The target was the bacterial large ribosomal subunit protein uL6: MSKIGNRSIKIDPSKVSLMQTTTLLTIKGPLGENTIKLPKNLPLKFVVENDTIKVTNNNNLKQTKILHGTFNALVNNAVIGVTKGFEKKLILVGVGYRANVEGQFLNLQLGYSHPIKELIPNQLTVKVEKNTEITISGIKKELVGQFATEIRKWRKPEPYKGKGVLYFNEVIVRKQGKTAEGKK

The starting design was a 65-residue minibinder: GMTKLEEFMDWVYENFPEEYFQIVGVVEETAEEEGEEEAIELVKIMLEAWGDESAEEIYEAFLNR

The site centred on a target helix carrying Gln63, Ile66, Leu67, Thr70, Phe71, Ala73, Leu74 and Asn77. Around it lay a strand and loop from Ile36 to Lys40, the N-terminal residues Ser2, Lys3, Ile4 and Arg7, and a helical stretch bearing Lys141, Glu142 and Gln146. The binder met this mix of nonpolar and largely positive surfaces with its second helix (including Phe21, Val26 and Glu29) and its third (including Ile45, Met46 and Trp50).

Every structure and binding outcome described here was computed, and none was measured. Each variant was made from the working design, the best up to that point, and compared with it.

## Variant 1: F21Y

The binder's Phe21 rested against the target's Gln146, and F21Y added a hydroxyl to its ring. Predicted affinity was essentially unchanged, so Phe21 stayed. Tyrosine kept the contact and formed a hydrogen bond to Gln146. Such a bond may gain little when both partners could otherwise bond to water.

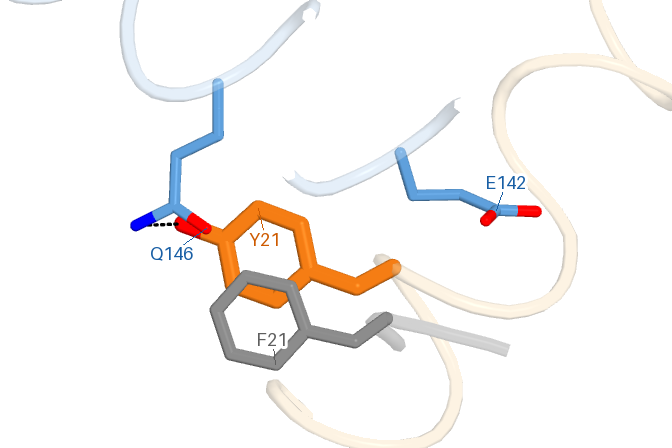
F21Y beside the target's Glu142 and Gln146, with the old side chain gray, the new one orange and target residues blue. Dashes in these pictures mark polar contacts in a single prediction; the text goes by what most predictions agree on, which may be fewer bonds.

## Variant 2: Q22E/A49Q

The binder's Gln22 only brushed the target's Thr35, Ile36, Lys37, Leu74 and Glu142, while Ala49 sat against Pro39. With Q22E/A49Q, the design was far less likely to bind, by the model, and both substitutions were dropped. No reliable bound arrangement emerged. A negative charge near Glu142 or a longer side chain crowding Pro39 could have been responsible, but the two were not separated.

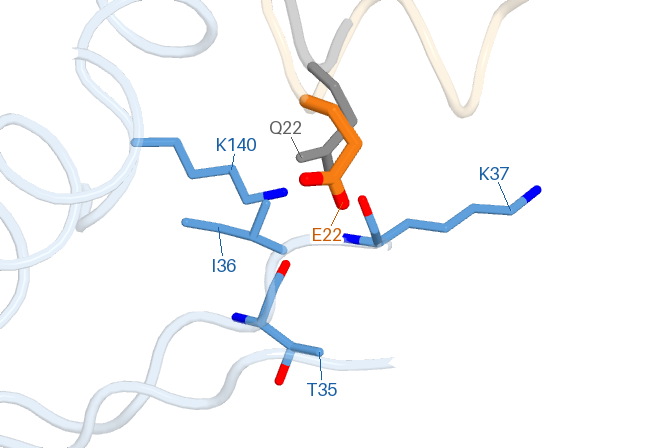
Q22E with the target's Thr35, Ile36, Lys37 and Lys140.

## Variant 3: V26A/M46Q

This pair changed two binder residues facing the central helix: Val26, which touched the target's Thr70 and Leu74, and Met46, which touched Leu67, Thr70 and Phe71. Predicted affinity fell sharply, and neither was kept.

Ala26 made no lasting contact. Gln46 hydrogen-bonded to Thr70 but left Leu67 and Phe71, and the salt bridge from the binder's Glu29 to the target's Lys141 disappeared. A new hydrogen bond and some fresh packing nearby apparently could not repay the loss of nonpolar burial, which removes greasy surfaces from water.

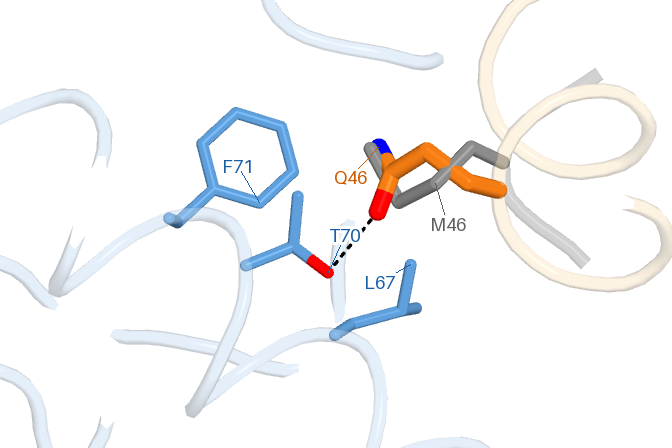
M46Q with the target's Leu67, Thr70 and Phe71.

## Variant 4: I45L

The binder's Ile45 lay across the target's Gln63, Ile66 and Leu67, and I45L exchanged it for its isomer. The variant ranked worse and was set aside. Leucine still reached Gln63 and Ile66, but both it and the neighbouring Met46 lost Leu67. Isoleucine branches at the beta carbon, next to the backbone, and leucine branches one carbon farther out, so shape was the likely cause.

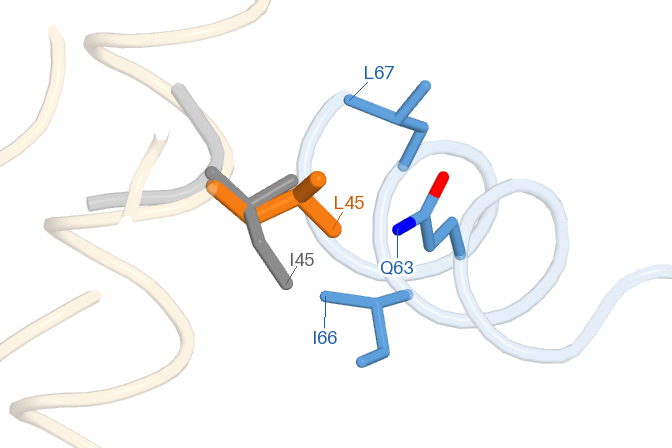
I45L with the target's Gln63, Ile66 and Leu67.

## Variant 5: E29D/I45V

E29D/I45V shortened two binder side chains. Glu29 had touched the target's Ile4 and paired with Lys141, while Ile45 covered Gln63, Ile66 and Leu67. The ranking hardly moved, and the working design stayed as it was. Asp29 held the salt bridge but let go of Ile4. Val45, beta-branched like isoleucine, retained the same partners, which fitted the idea that branching mattered more than length.

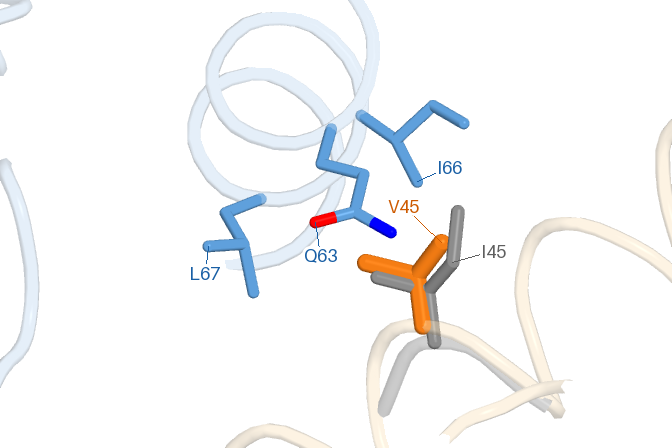
I45V with the target's Gln63, Ile66 and Leu67.

## Variant 6: L42A/W50Y

The binder's Leu42 contacted the target's Ile66. Trp50 hydrogen-bonded to the backbone of Lys37 and leaned on Lys37, Pro39 and Phe71. L42A/W50Y was computed to be favorable and became the working design.

Ala42 only grazed Ile66 and Thr70. Tyr50 preserved the backbone hydrogen bond and traded Phe71 for Leu38. Elsewhere, the binder's Gln22 bonded to the Lys37 backbone, Glu33 met Ile4, and Glu34 bonded to the Lys3 backbone. Its Glu19 lost a salt bridge to Lys37, and Met46 lost Leu67. The smaller side chains may have let the binder settle differently, though neither substitution could be credited alone.

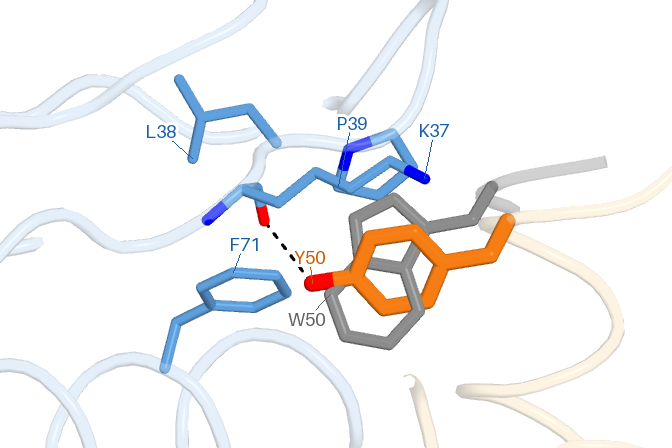
W50Y with the target's Lys37, Leu38, Pro39 and Phe71.

## Variant 7: E29R/Y50M

The binder's Glu29 paired with the target's Lys141, and Tyr50 lay along Lys37, Leu38 and Pro39 with its backbone hydrogen bond. E29R/Y50M was expected to hurt badly and was discarded. The model could not place this binder with confidence. Arginine would have brought a positive charge toward Lys141, and methionine lacked both the ring and the hydrogen-bond donor of tyrosine. Either change might have sufficed.

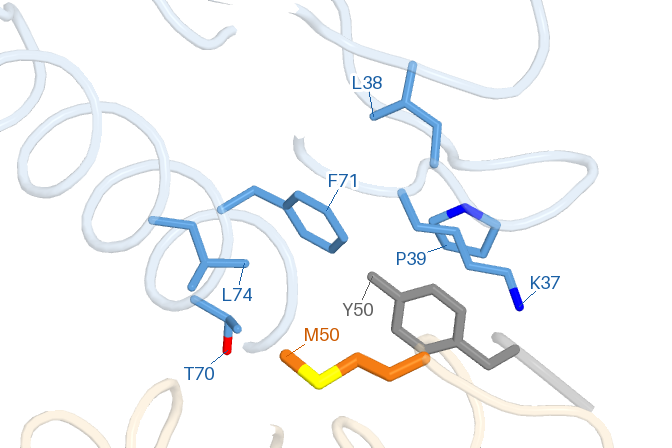
Y50M with the target's Lys37, Leu38, Pro39, Thr70, Phe71 and Leu74.

## Variant 8: A42Y/Y50M

Here the replacement of the binder's Tyr50, which held the target's Lys37 to Pro39, was joined by a bulky substitution at Ala42, which skimmed Ile66 and Thr70. The pair ranked far worse, again without a dependable pose, and was not kept. Y50M was common to this variant and the previous one, making it the natural suspect. Still, it was never tried alone, and tyrosine might also have been too large for position 42.

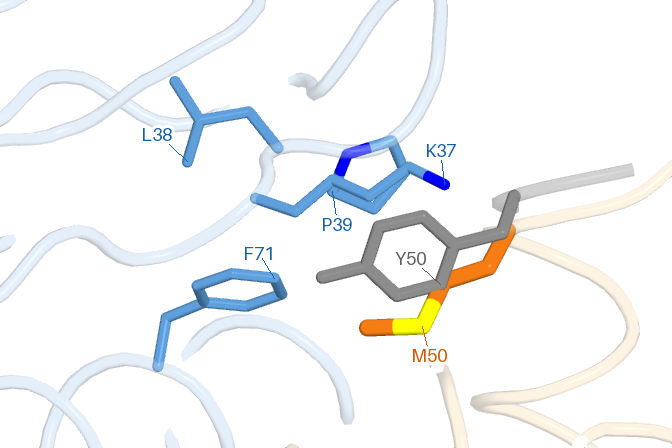
Y50M with the target's Lys37, Leu38, Pro39 and Phe71.

## Variant 9: G25N

The binder's Gly25 had no consistent contact with the target, and G25N gave it a small polar side chain. The design was about as likely to bind as before, by the model, so glycine remained. Asn25 reached the target's Lys141, while the binder's Glu34 stopped packing against Lys3. The gain and loss may simply have offset each other.

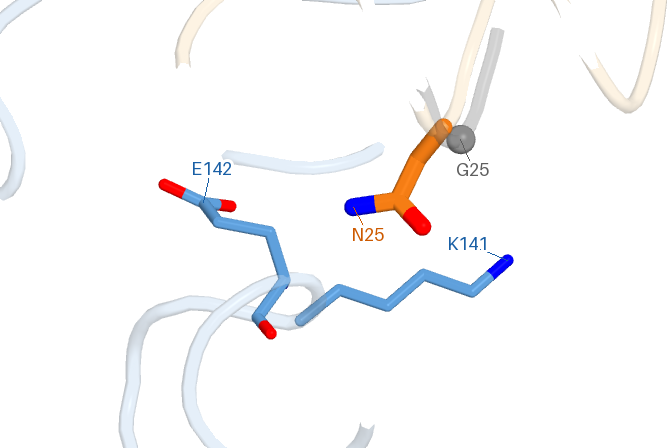
G25N with the target's Lys141 and Glu142.

## Variant 10: F21I/A42E

F21I/A42E altered the binder's Phe21, against the target's Gln146, and Ala42, in light contact with Ile66 and Thr70. Predicted affinity held roughly level, and neither substitution was carried forward. Ile21 made only glancing contacts with Glu142, Leu143 and Gln146, whereas Glu42 lay against Ile66 and Thr70 and hydrogen-bonded to the latter. Both positions may have been tolerant, or a gain at one may have hidden a loss at the other.

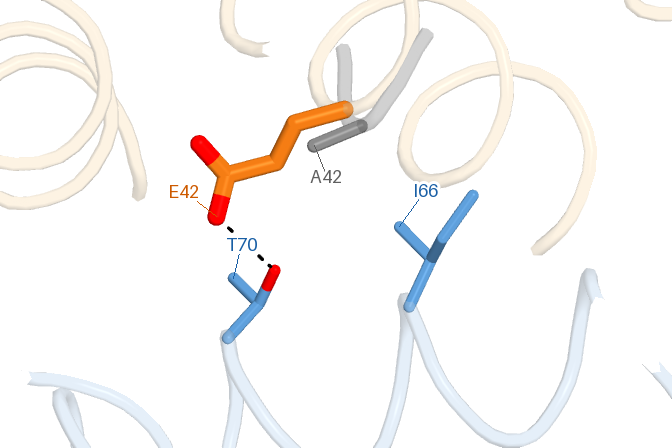
A42E with the target's Ile66 and Thr70.

## Variant 11: M46K/A49S

The binder's Met46 covered the target's Thr70 and Phe71, and Ala49 abutted Pro39. M46K/A49S was computed to be strongly unfavorable and was abandoned. No trustworthy complex was predicted. Serine was a small change, while lysine would have placed a charge against Phe71, where shedding its water should be costly. That reading agreed with the earlier result for glutamine at 46, although both came from paired substitutions.

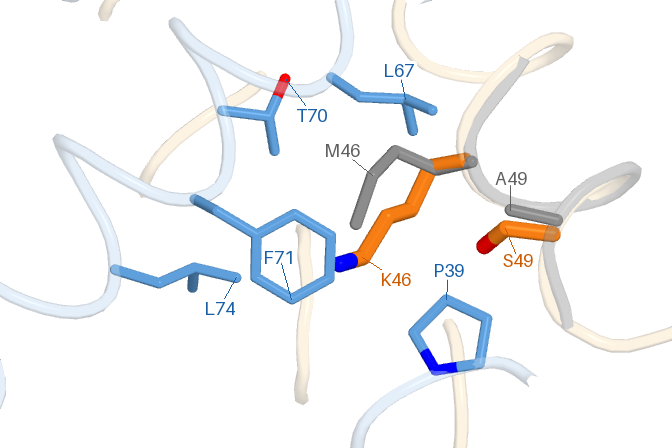
M46K/A49S laid onto the working design's pose, with the target's Pro39, Leu67, Thr70, Phe71 and Leu74.

## Variant 12: V26L

The binder's Val26 now nestled among the target's Thr70, Ala73 and Leu74, and V26L enlarged it by one carbon. Predicted affinity fell steeply, so valine stayed.

Leu26 touched Ala73 and Leu74 but lost Thr70. Contacts at the target's N-terminus also shifted, with the binder's Glu34 releasing Lys3 and Glu33 moving there from Ile4. The longer side chain probably displaced the binder's helix. Together with the variant containing Ala26, this suggested a space closely matched to valine.

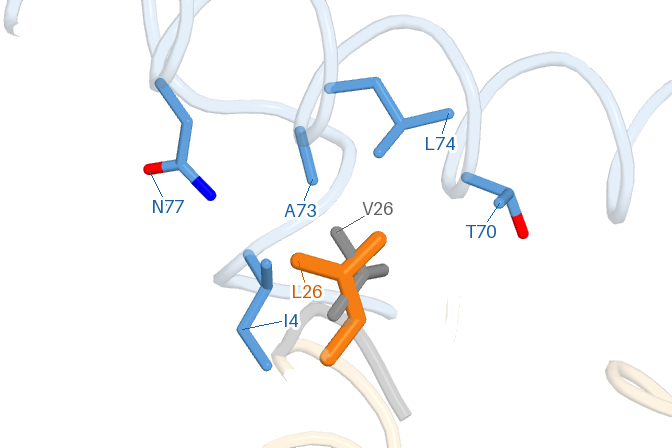
V26L with the target's Ile4, Thr70, Ala73, Leu74 and Asn77.

## Variant 13: F21M

F21M replaced the binder's Phe21, still against the target's Gln146, with a flexible, unbranched side chain. The substitution was expected to help and entered the working design. Met21 lay against Glu142 as well as Gln146, and the binder's Gln22 gained Ile36, although Glu34 lost some contact with Lys3. Methionine could probably follow this surface more closely than the rigid rings or the short, branched isoleucine tried earlier.

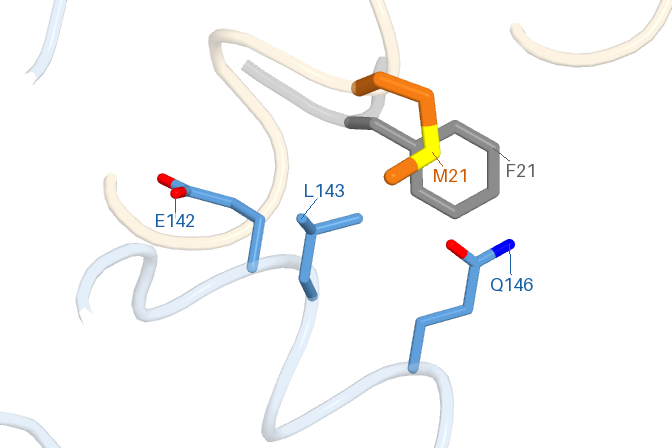
F21M with the target's Glu142, Leu143 and Gln146.

## Variant 14: I45V

I45V was now tried alone, trimming the binder residue that spanned the target's Gln63, Ile66 and Leu67. It ranked about the same, and Ile45 was retained. Valine kept those partners, and the binder's Glu48 picked up a hydrogen bond to Gln63. Isoleucine's extra carbon seemed dispensable as long as the beta branch remained.

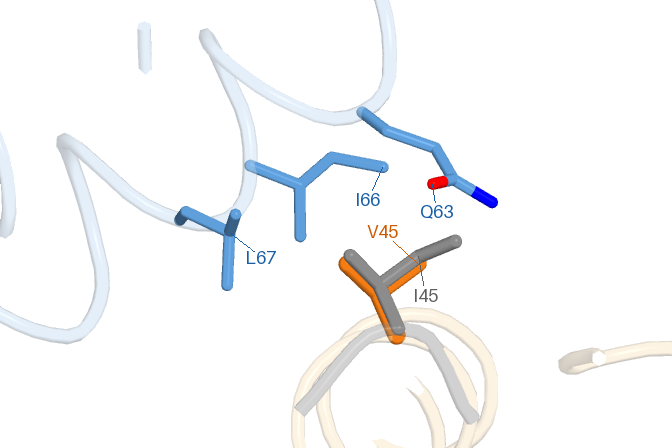
I45V with the target's Gln63, Ile66 and Leu67.

## Variant 15: G25N/T30V

The binder's Gly25 still lacked a steady partner, and Thr30 only just reached the target's Ile4. With G25N/T30V, predicted affinity rose, and both substitutions joined the working design.

Asn25 met Lys141, and Val30 settled against Ile4. The binder's Glu34 regained its packing with Lys3 and bonded to the Ile4 backbone, while Glu41 reached Ile66 and Gln22 lost packing with Ile36 and Lys37. Valine has a methyl where threonine has a hydroxyl, which should suit a nonpolar neighbour. Because G25N had been neutral earlier, T30V was the likelier contributor, but it was not isolated and the background had changed.

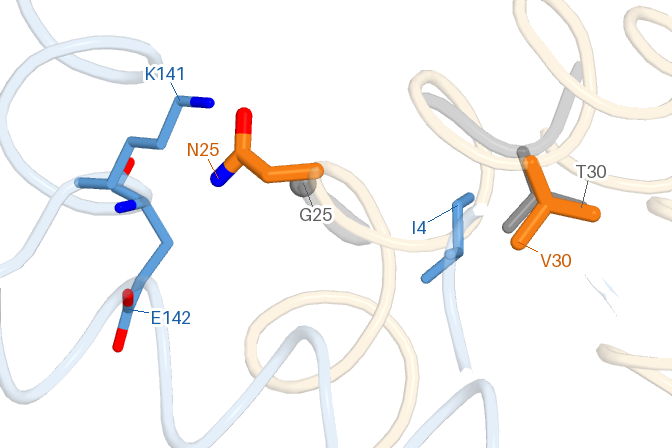
G25N/T30V with the target's Ile4, Lys141 and Glu142.

## Variant 16: E29D/E34F

By now the binder's Glu29 formed salt bridges with the target's Arg7 and Lys141 and a hydrogen bond with Asn77. Glu34 touched Lys3 and bonded to the backbone of Lys3 and Ile4. E29D/E34F ranked far worse and was not adopted.

Asp29 kept only Lys141, and Phe34 lay against Ser2 and Ile4 with no way to accept the backbone hydrogen bonds. The binder's Asn25 moved to Leu74, Asn77 and Glu142, while Val26 lost Thr70 and Val30 lost Ile4. Aspartate had been tolerated in variant 5, when Glu29 did not engage Arg7 or Asn77. Its shorter reach may have mattered more here, or E34F may have caused most of the loss.

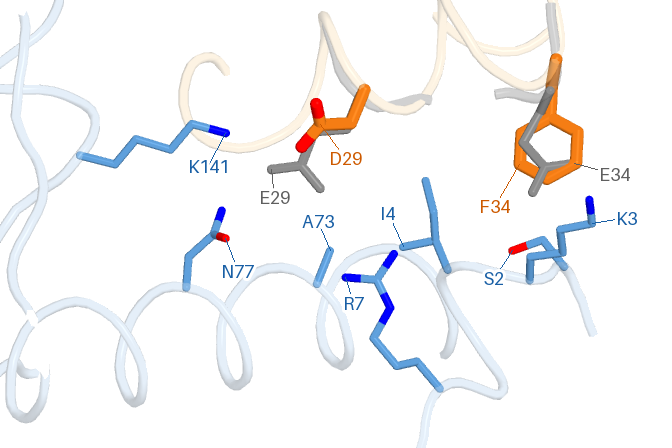
E29D/E34F with the target's Ser2, Lys3, Ile4, Arg7, Ala73, Asn77 and Lys141.

## What the predictions favored

The best design was variant 15, carrying F21M/G25N/T30V/L42A/W50Y: GMTKLEEFMDWVYENFPEEYMQIVNVVEEVAEEEGEEEAIEAVKIMLEAYGDESAEEIYEAFLNR

It ranked far better than the starting design, and its interface was predicted with confidence.

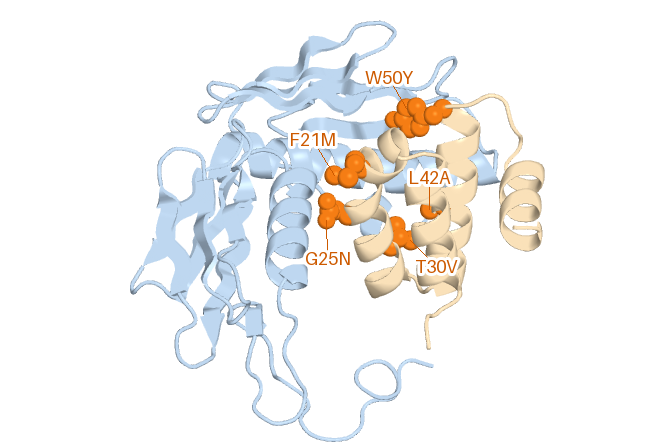
The final complex, with the target pale blue, the binder pale orange and side chains that differ from the start as orange spheres.

Against the target's central helix, the predictions favored closely fitted nonpolar side chains: the binder's Val26 at Thr70, Ala73 and Leu74, Met46 at Thr70 and Phe71, and a beta-branched residue at 45 over Ile66 and Leu67. Beside the target's Lys37 to Pro39, they favored a small Ala49 and an aromatic hydrogen-bond donor at 50, best seen as tyrosine paired with Ala42. Gln22 also bonded to the backbone there.

Around the target's N-terminus and Lys141, they favored acidic Glu29 for the positive charges, Glu34 for the backbone, and nonpolar Val30 against Ile4, adopted together with Asn25. Flexible Met21 suited Glu142 and Gln146.

The clearest thing to avoid was leucine at binder position 26 or 45. Evidence from paired substitutions also argued against shrinking Val26, putting polar residues at 46 or 49, making 22 acidic or 29 basic, and removing the hydrogen-bonding groups at 34 or 50.